# Fitting a helical minibinder to an anti-sigma factor antagonist

The surface this binder covers, on an anti-sigma factor antagonist from Streptosporangiaceae, is formed mainly by two helical stretches and the loops beside them. It offers a tryptophan and several aliphatic side chains, mixed with arginines, aspartates and small polar residues. The 73-residue minibinder meets it with helix 2, helix 3 and the loop between them.

Target sequence: MTALAVTITHEPARTILTLDGELDMVSSARLTDTIDAALYGGRQHLVVDVSNLTFCDSAGIWALLRAERTVSAAGGTLELANVQGILKRVLDLTGAARAFRIITPGQLTSP

Starting binder: PSRVERAHAEFSRAVERADDDEAERLVFEFMDFLIEEIERGEVSEELRREMQRAFAEILRVGLEVDRRAAARR

Folding the sequences together gives this model.
Amino acid sequence: MTALAVTITHEPARTILTLDGELDMVSSARLTDTIDAALYGGRQHLVVDVSNLTFCDSAGIWALLRAERTVSAAGGTLELANVQGILKRVLDLTGAARAFRIITPGQLTSP
Amino acid sequence: PSRVERAHAEFSRAVERADDDEAERLVFEFMDFLIEEIERGEVSEELRREMQRAFAEILRVGLEVDRRAAARR
Repeated sequence: MTALAVTITHEPARTILTLDGELDMVSSARLTDTIDAALYGGRQHLVVDVSNLTFCDSAGIWALLRAERTVSAAGGTLELANVQGILKRVLDLTGAARAFRIITPGQLTSP
Repeated sequence: PSRVERAHAEFSRAVERADDDEAERLVFEFMDFLIEEIERGEVSEELRREMQRAFAEILRVGLEVDRRAAARR
């Protein structure tokens, strides 16, 4: 029930971390550990895809902010992809969206 | 004063006396409060400004806690 799966996709110019499940106090360590491992491996351009998050509370939002700071401090970039719903609303209304490069998905296709 | 302004003042006062573990807890609690306020309904321009001020304080406190924790490692 505290499960967060992080799927890593390596592209030539970036590494995509796809989050599936719940991002909260307990599961945020999974994200932190994955970010740290990617940076240790020399990957500096990371995208965190949140399209499959089913839950994100304040600890989850903080984990995303911390991840951005960690990657920036290492000289890299962290972008968020597929931000929508309550997460988008919170980031917009608090001004936190300024801390992230949010990737626009481009033209959406029908499901 | 609004609910957000009261919560912000309480947060600031509590953080001044908190150690790093308590400050981190307070950060999460205040963020939870803001999320709940956003979920209650529409957010006026005044409420948005209050939330932005509150979040700026949350960020300042949380980053300082993280900086001190990193220095200890």

Every structure and binding outcome here is a computer model's prediction, and none has been measured. Each mutant is compared with the parent sequence, meaning the best design so far, and its swaps are carried forward only if it improves on that parent.

## Polar contacts on the two helices

Binder D32 hydrogen-bonds to target S58, including its backbone, while binder D66 forms a salt bridge with target R66. What happens when D32→Y and D66→Q replace both acids?

Result: The mutant is predicted to weaken binding greatly, and the starting design remains the parent sequence. No reliable bound arrangement emerges. One or both polar links may help position the helices, but the paired swaps cannot show which.

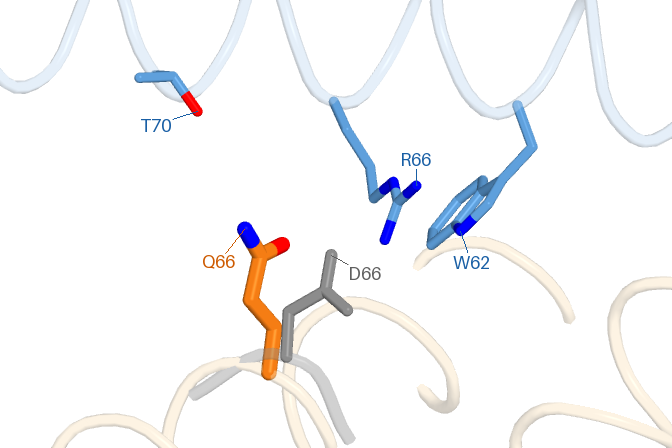
Binder swap D66→Q, with the old side chain in gray, the new one in orange, and target W62, R66 and T70 in blue. Throughout, dashed lines are the polar contacts of just the one model drawn; the text goes by what most predictions agree on, which may be fewer bonds.

On helix 2, binder E39 rests against target I86, and on helix 3, binder L59 touches target W62. How does a mutant with E39→R and L59→E fare?

Result: The modelled interface improves, and both swaps enter the parent sequence. R39 still touches I86, while E59 lies against target R69 and forms a salt bridge with it. That new charge pair is a plausible reason, although neither swap is tested alone.

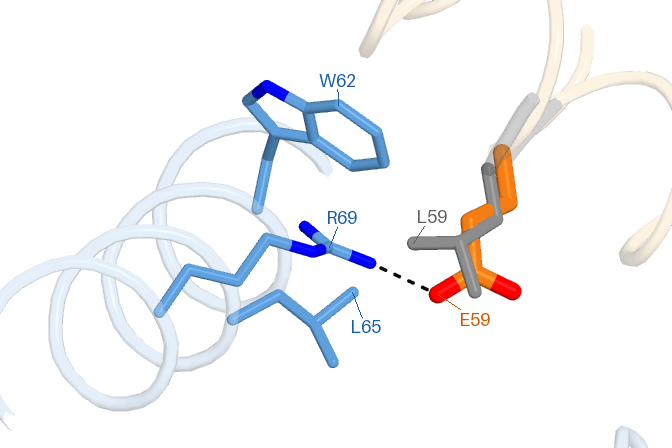
Binder swap L59→E beside target W62, L65 and R69.

## The hydrophobic face

Binder I35 sits on helix 2 against target S58, I61 and V90, and binder V43 reaches target L93 from the loop. What follows from I35→L and V43→I?

Result: This is a predicted loss, so neither swap stays. I43 keeps the L93 contact, while L35 touches target D57, S58 and V90 but no longer I61. Both positions remain hydrophobic, which suggests that side-chain shape matters at one or both.

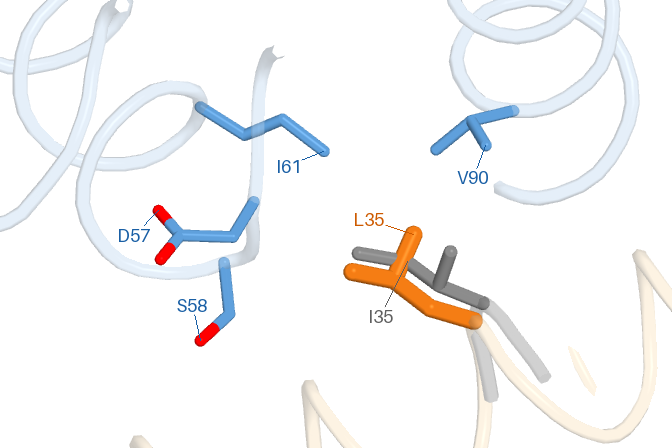
Binder swap I35→L among target D57, S58, I61 and V90.

Binder E59 on helix 3 pairs with the positive charge of target R69. What does E59→Y do?

Result: The swap is predicted to strengthen binding, and Y59 joins R39 in the parent sequence. The tyrosine gives up the salt bridge and lies against target W62 and L65. Covering these nonpolar side chains with a broad ring is probably worth more than a charge pair that must compete with water.

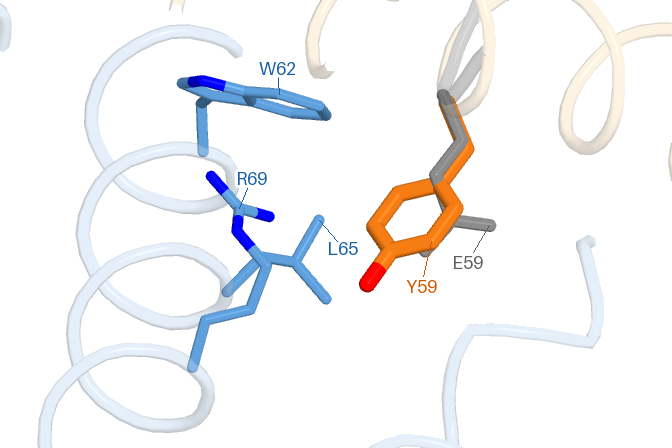
Binder swap E59→Y with target W62, L65 and R69.

Near the end of helix 2, binder I38 touches target R89, V90 and L93 and makes a backbone hydrogen bond to R89. Does trimming one carbon with I38→V matter?

Result: The swap is predicted to be about neutral, and the parent keeps I38. Valine preserves those contacts and also touches target I86. A slightly smaller branched side chain seems able to do the same job.

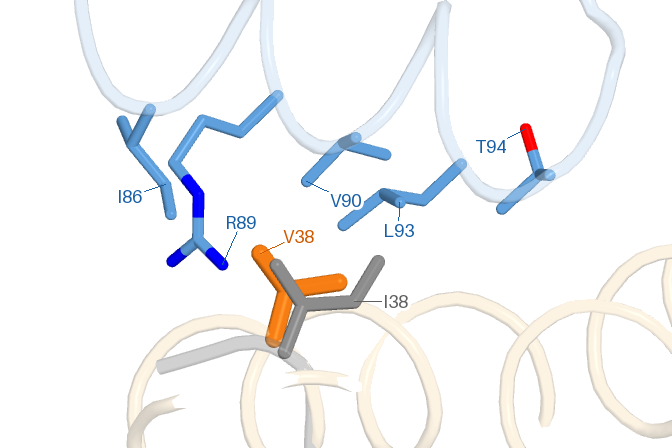
Binder swap I38→V near target I86, R89, V90 and L93.

Earlier in helix 2, binder M31 lies against target S58 and I61. What is the effect of M31→L?

Result: Predicted binding is essentially unchanged, so M31 stays. Leucine touches the same residues, and binder I35 picks up a contact with target I61. The two side chains are similar in size and hydrophobicity, which may make them interchangeable here.

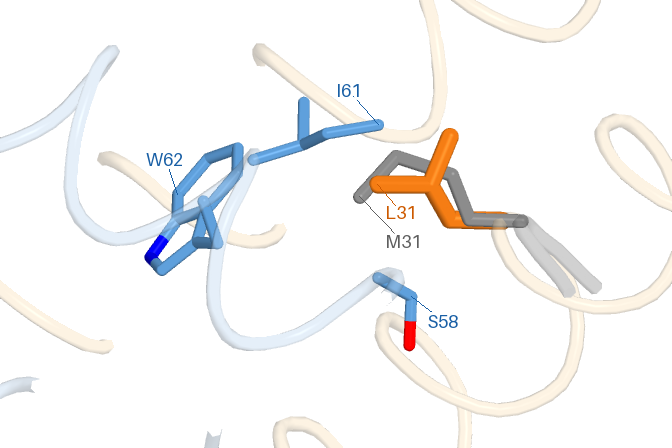
Binder swap M31→L beside target S58, I61 and W62.

Binder I38 meets target R89, V90 and L93, while binder Y59 covers target W62 and L65. What if I38→V is combined with Y59→E?

Result: The modelled interface deteriorates, and the parent is retained. E59 regains its salt bridge to target R69 but leaves W62 and L65, and V38 touches target I86 in place of V90. Among other shifts, binder D32 comes close to the like charge of target D57. Since I38→V alone is about neutral, losing the tyrosine is the likelier cause.

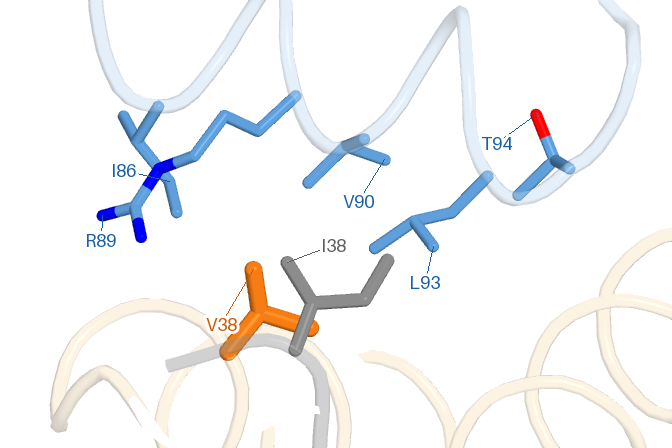
Binder swap I38→V with target I86, R89, V90 and L93.

Binder F28 on helix 2 contacts target M25, A59 and W62, with a backbone hydrogen bond to target S58. Binder V43 touches target L93. How do F28→L and V43→M play out?

Result: Together they are predicted to be deleterious and are dropped. M43 still touches L93, but L28 retains only A59 and W62. Contacts shift elsewhere too: binder Y59 leaves W62, and binder D32 loses its bond to the S58 backbone. Leucine may be too small to replace the ring, though M43 could share the blame.

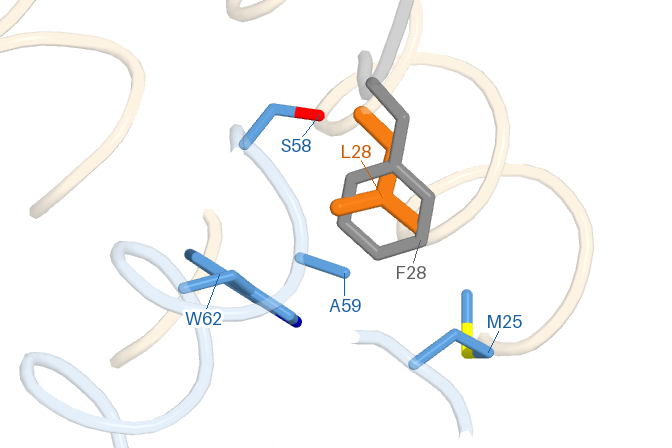
Binder swap F28→L among target M25, S58, A59 and W62.

## Around target L93 and T94

Binder I38 holds a backbone hydrogen bond to target R89 and touches R89, V90 and L93. On helix 3, binder Q52 rests on target T94. What comes of I38→M with Q52→R?

Result: A large predicted loss leaves the parent unchanged. M38 keeps V90 and L93 but loses R89. R52 hydrogen-bonds to the backbone of target D92 and L93, yet it also approaches target R98. Repulsion between the arginines, the lost hold on R89, or both may outweigh the new bonds.

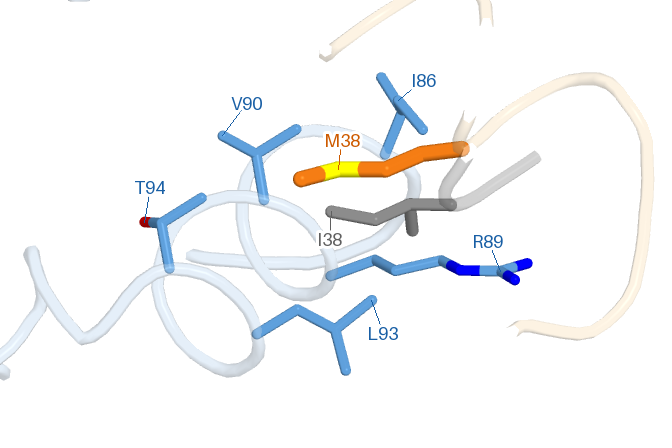
Binder swap I38→M near target R89, V90, L93 and T94.

Binder R48 on helix 3 touches target L93 and hydrogen-bonds to the backbone of target D92. Two turns along, binder F55 sits against target L65, T94 and A96. What happens with R48→D and F55→T?

Result: The pair is predicted to weaken binding sharply and is not kept. The binder cannot be placed with confidence, so its new contacts are unknown. Both replacements are shorter, and threonine probably leaves much of the ring's space empty.

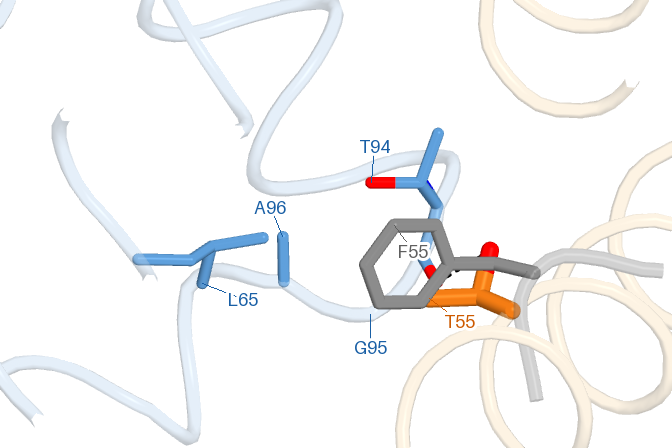
Binder swap F55→T beside target L65, T94, G95 and A96.

What if binder F55, with its contacts to target L65, T94 and A96, is changed on its own by F55→D?

Result: This single swap is predicted to be strongly deleterious, and F55 stays. There is no dependable model of the complex to inspect. The likely cost is the removal of a large nonpolar ring, compounded by putting a charge in a largely nonpolar site.

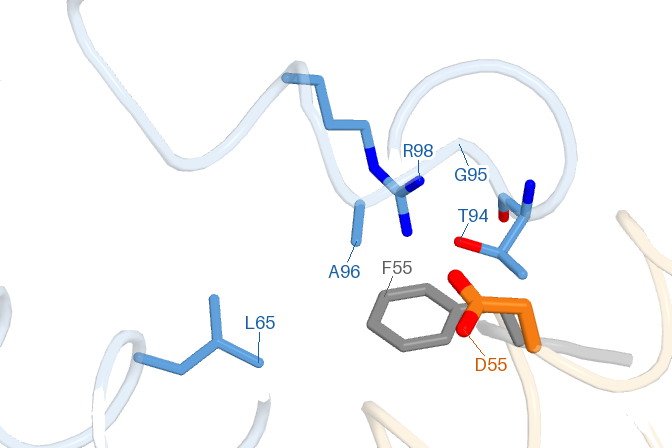
Binder swap F55→D with target L65, T94, A96 and R98.

In the current parent, binder I35 touches target D57, S58 and V90, and binder I38 touches target R89, V90 and L93. How does the interface respond to I35→A and I38→P?

Result: The modelled interface deteriorates severely, with no trustworthy placement of the binder, and both isoleucines remain. Alanine offers less surface for packing, and proline lacks the amide hydrogen that a helix uses for hydrogen bonding. Either could unsettle this end of helix 2.

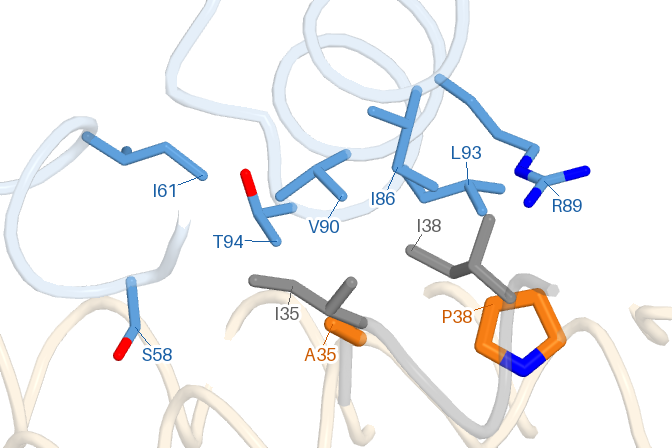
Binder swaps I38→P and I35→A facing target S58, I61, R89, V90 and L93.

## Across the patch, from target R69 to R89

Along helix 3, binder Q52 contacts target T94 and binder L63 lies against target R69. What do Q52→F and L63→R bring?

Result: They bring a large predicted loss and are discarded. F52 touches target T94 and G95, while R63 stays against R69, placing two positive charges together. That repulsion is a reasonable suspect, but the effect of F52 cannot be separated from it.

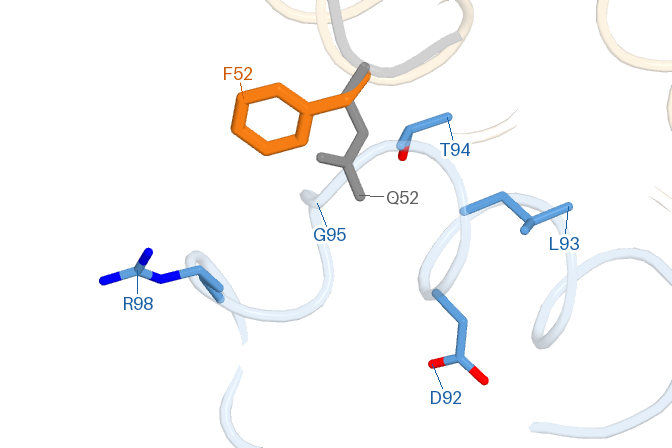
Binder swap Q52→F near target L93, T94, G95 and R98.

Binder V43 in the loop meets target L93, and binder Y59 meets target W62 and L65. What happens if one position gains a ring and the other gives one up, through V43→F and Y59→Q?

Result: Binding is predicted to weaken greatly, so the parent stands. F43 reaches target R89 as well as L93, but Q59 only grazes W62 and L65, and binder D32 loses its bond to the backbone of target S58. Reduced packing at position 59 probably contributes, and the bulkier loop residue may also shift the binder.

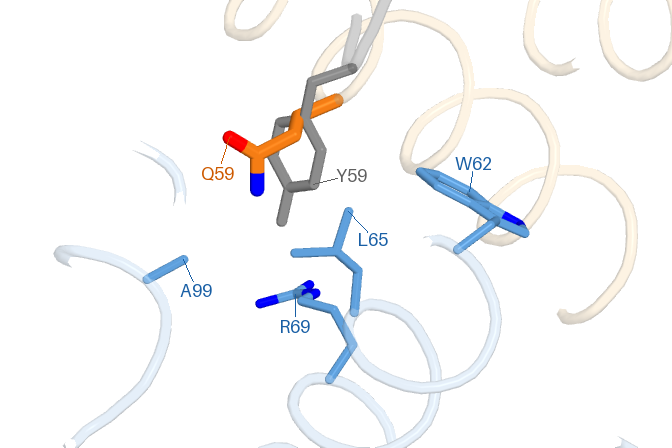
Binder swap Y59→Q beside target W62, L65 and R69.

Binder I38 nestles against target R89, V90 and L93, and binder F55 against target L65, T94 and A96. How does a mutant carrying I38→T and F55→I compare?

Result: It is predicted to be highly deleterious and is set aside, with no convincing bound structure. Threonine resembles the tolerated valine in shape but adds a hydroxyl, while isoleucine is nonpolar but lacks the ring. Polarity at 38, poor filling at 55, or both could explain the loss.

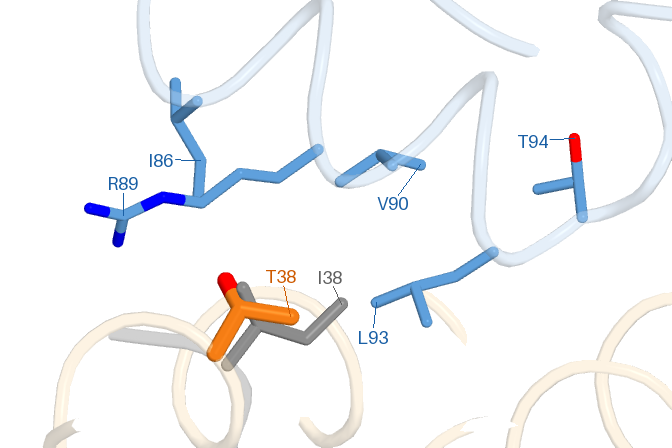
Binder swap I38→T among target I86, R89, V90 and L93.

## Between target S58 and L93

Binder D32 hydrogen-bonds to target S58, and binder I38 fits against target R89, V90 and L93. What is the outcome of D32→G with I38→W?

Result: The predicted loss is large, and neither swap is kept. The binder's position is too uncertain for contacts to be read. Glycine removes the hydrogen-bonding side chain and tends to loosen helices, while tryptophan may be too bulky for its site.

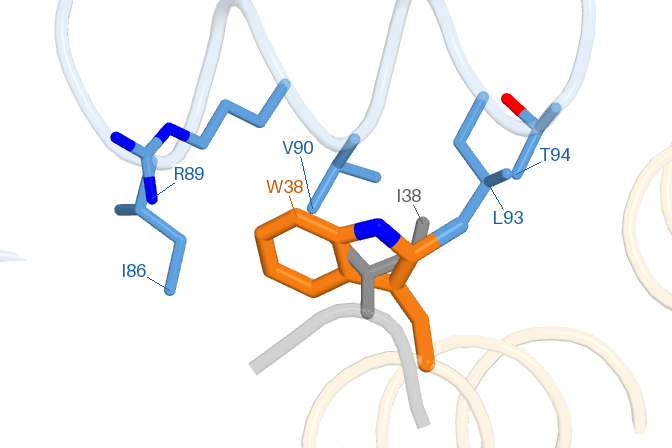
Binder swap I38→W with target I86, R89, V90 and L93.

Binder M31 touches target S58 and I61, while binder R48 touches target L93 and bonds to the backbone of target D92. What do M31→Y and R48→E do together?

Result: The pair is predicted to be beneficial, and both swaps enter the parent sequence. Y31 keeps S58 and I61 and extends to target V90. E48 still touches L93 but lacks the bond to D92. A ring spanning both target helices may account for the gain, although the charge reversal could also help on this arginine-rich surface.

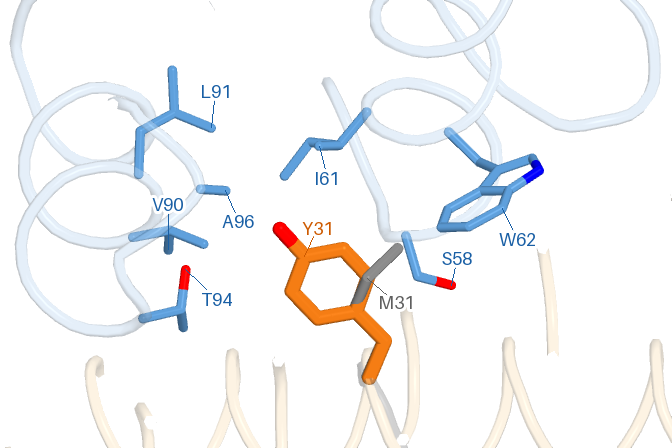
Binder swap M31→Y among target S58, I61, W62 and V90.

## The whole interface

The best design carries M31→Y, E39→R, R48→E and L59→Y, and it is predicted to bind much more strongly than the starting binder.

Final sequence: PSRVERAHAEFSRAVERADDDEAERLVFEFYDFLIEEIRRGEVSEELEREMQRAFAEIYRVGLEVDRRAAARR

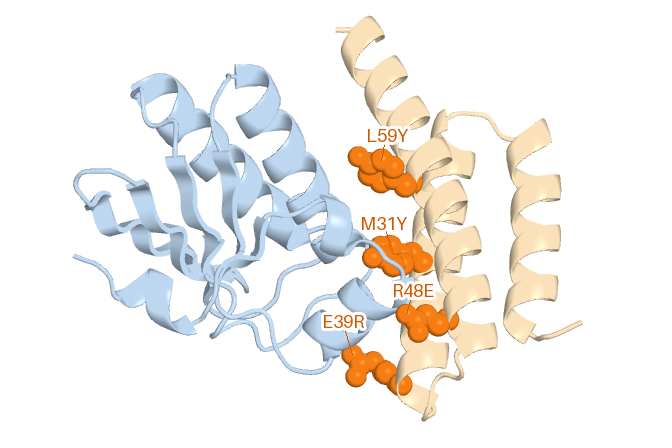
The final complex, with the target in pale blue, the binder in pale orange and the side chains that differ from the start as orange spheres.

The predictions favor aromatic side chains over the target's nonpolar surface. The clearest evidence comes from single swaps at binder F55, which ends up against target T94 and A96, and at binder Y59, which covers target W62 and L65. Paired swaps also support binder F28 against target M25, A59 and W62, and binder Y31 between target I61 and V90.

Around target R89, V90 and L93, the models prefer compact, branched hydrophobic residues on the binder: isoleucine at 35, isoleucine or valine at 38, and valine at 43. The favored design also keeps binder D32 bonded to target S58, and binder E24 and D66 paired with target R66, though none of these is tested alone. Binder R39 and E48 each arrive alongside another swap, so their own value is uncertain.

The predictions argue against shrinking the aromatic residues, and especially against an acid at binder position 55. With less certainty, because the swaps come in pairs, they also disfavor proline or glycine in helix 2, polar or bulky residues at binder position 38, and positive charges next to target R69 or R98.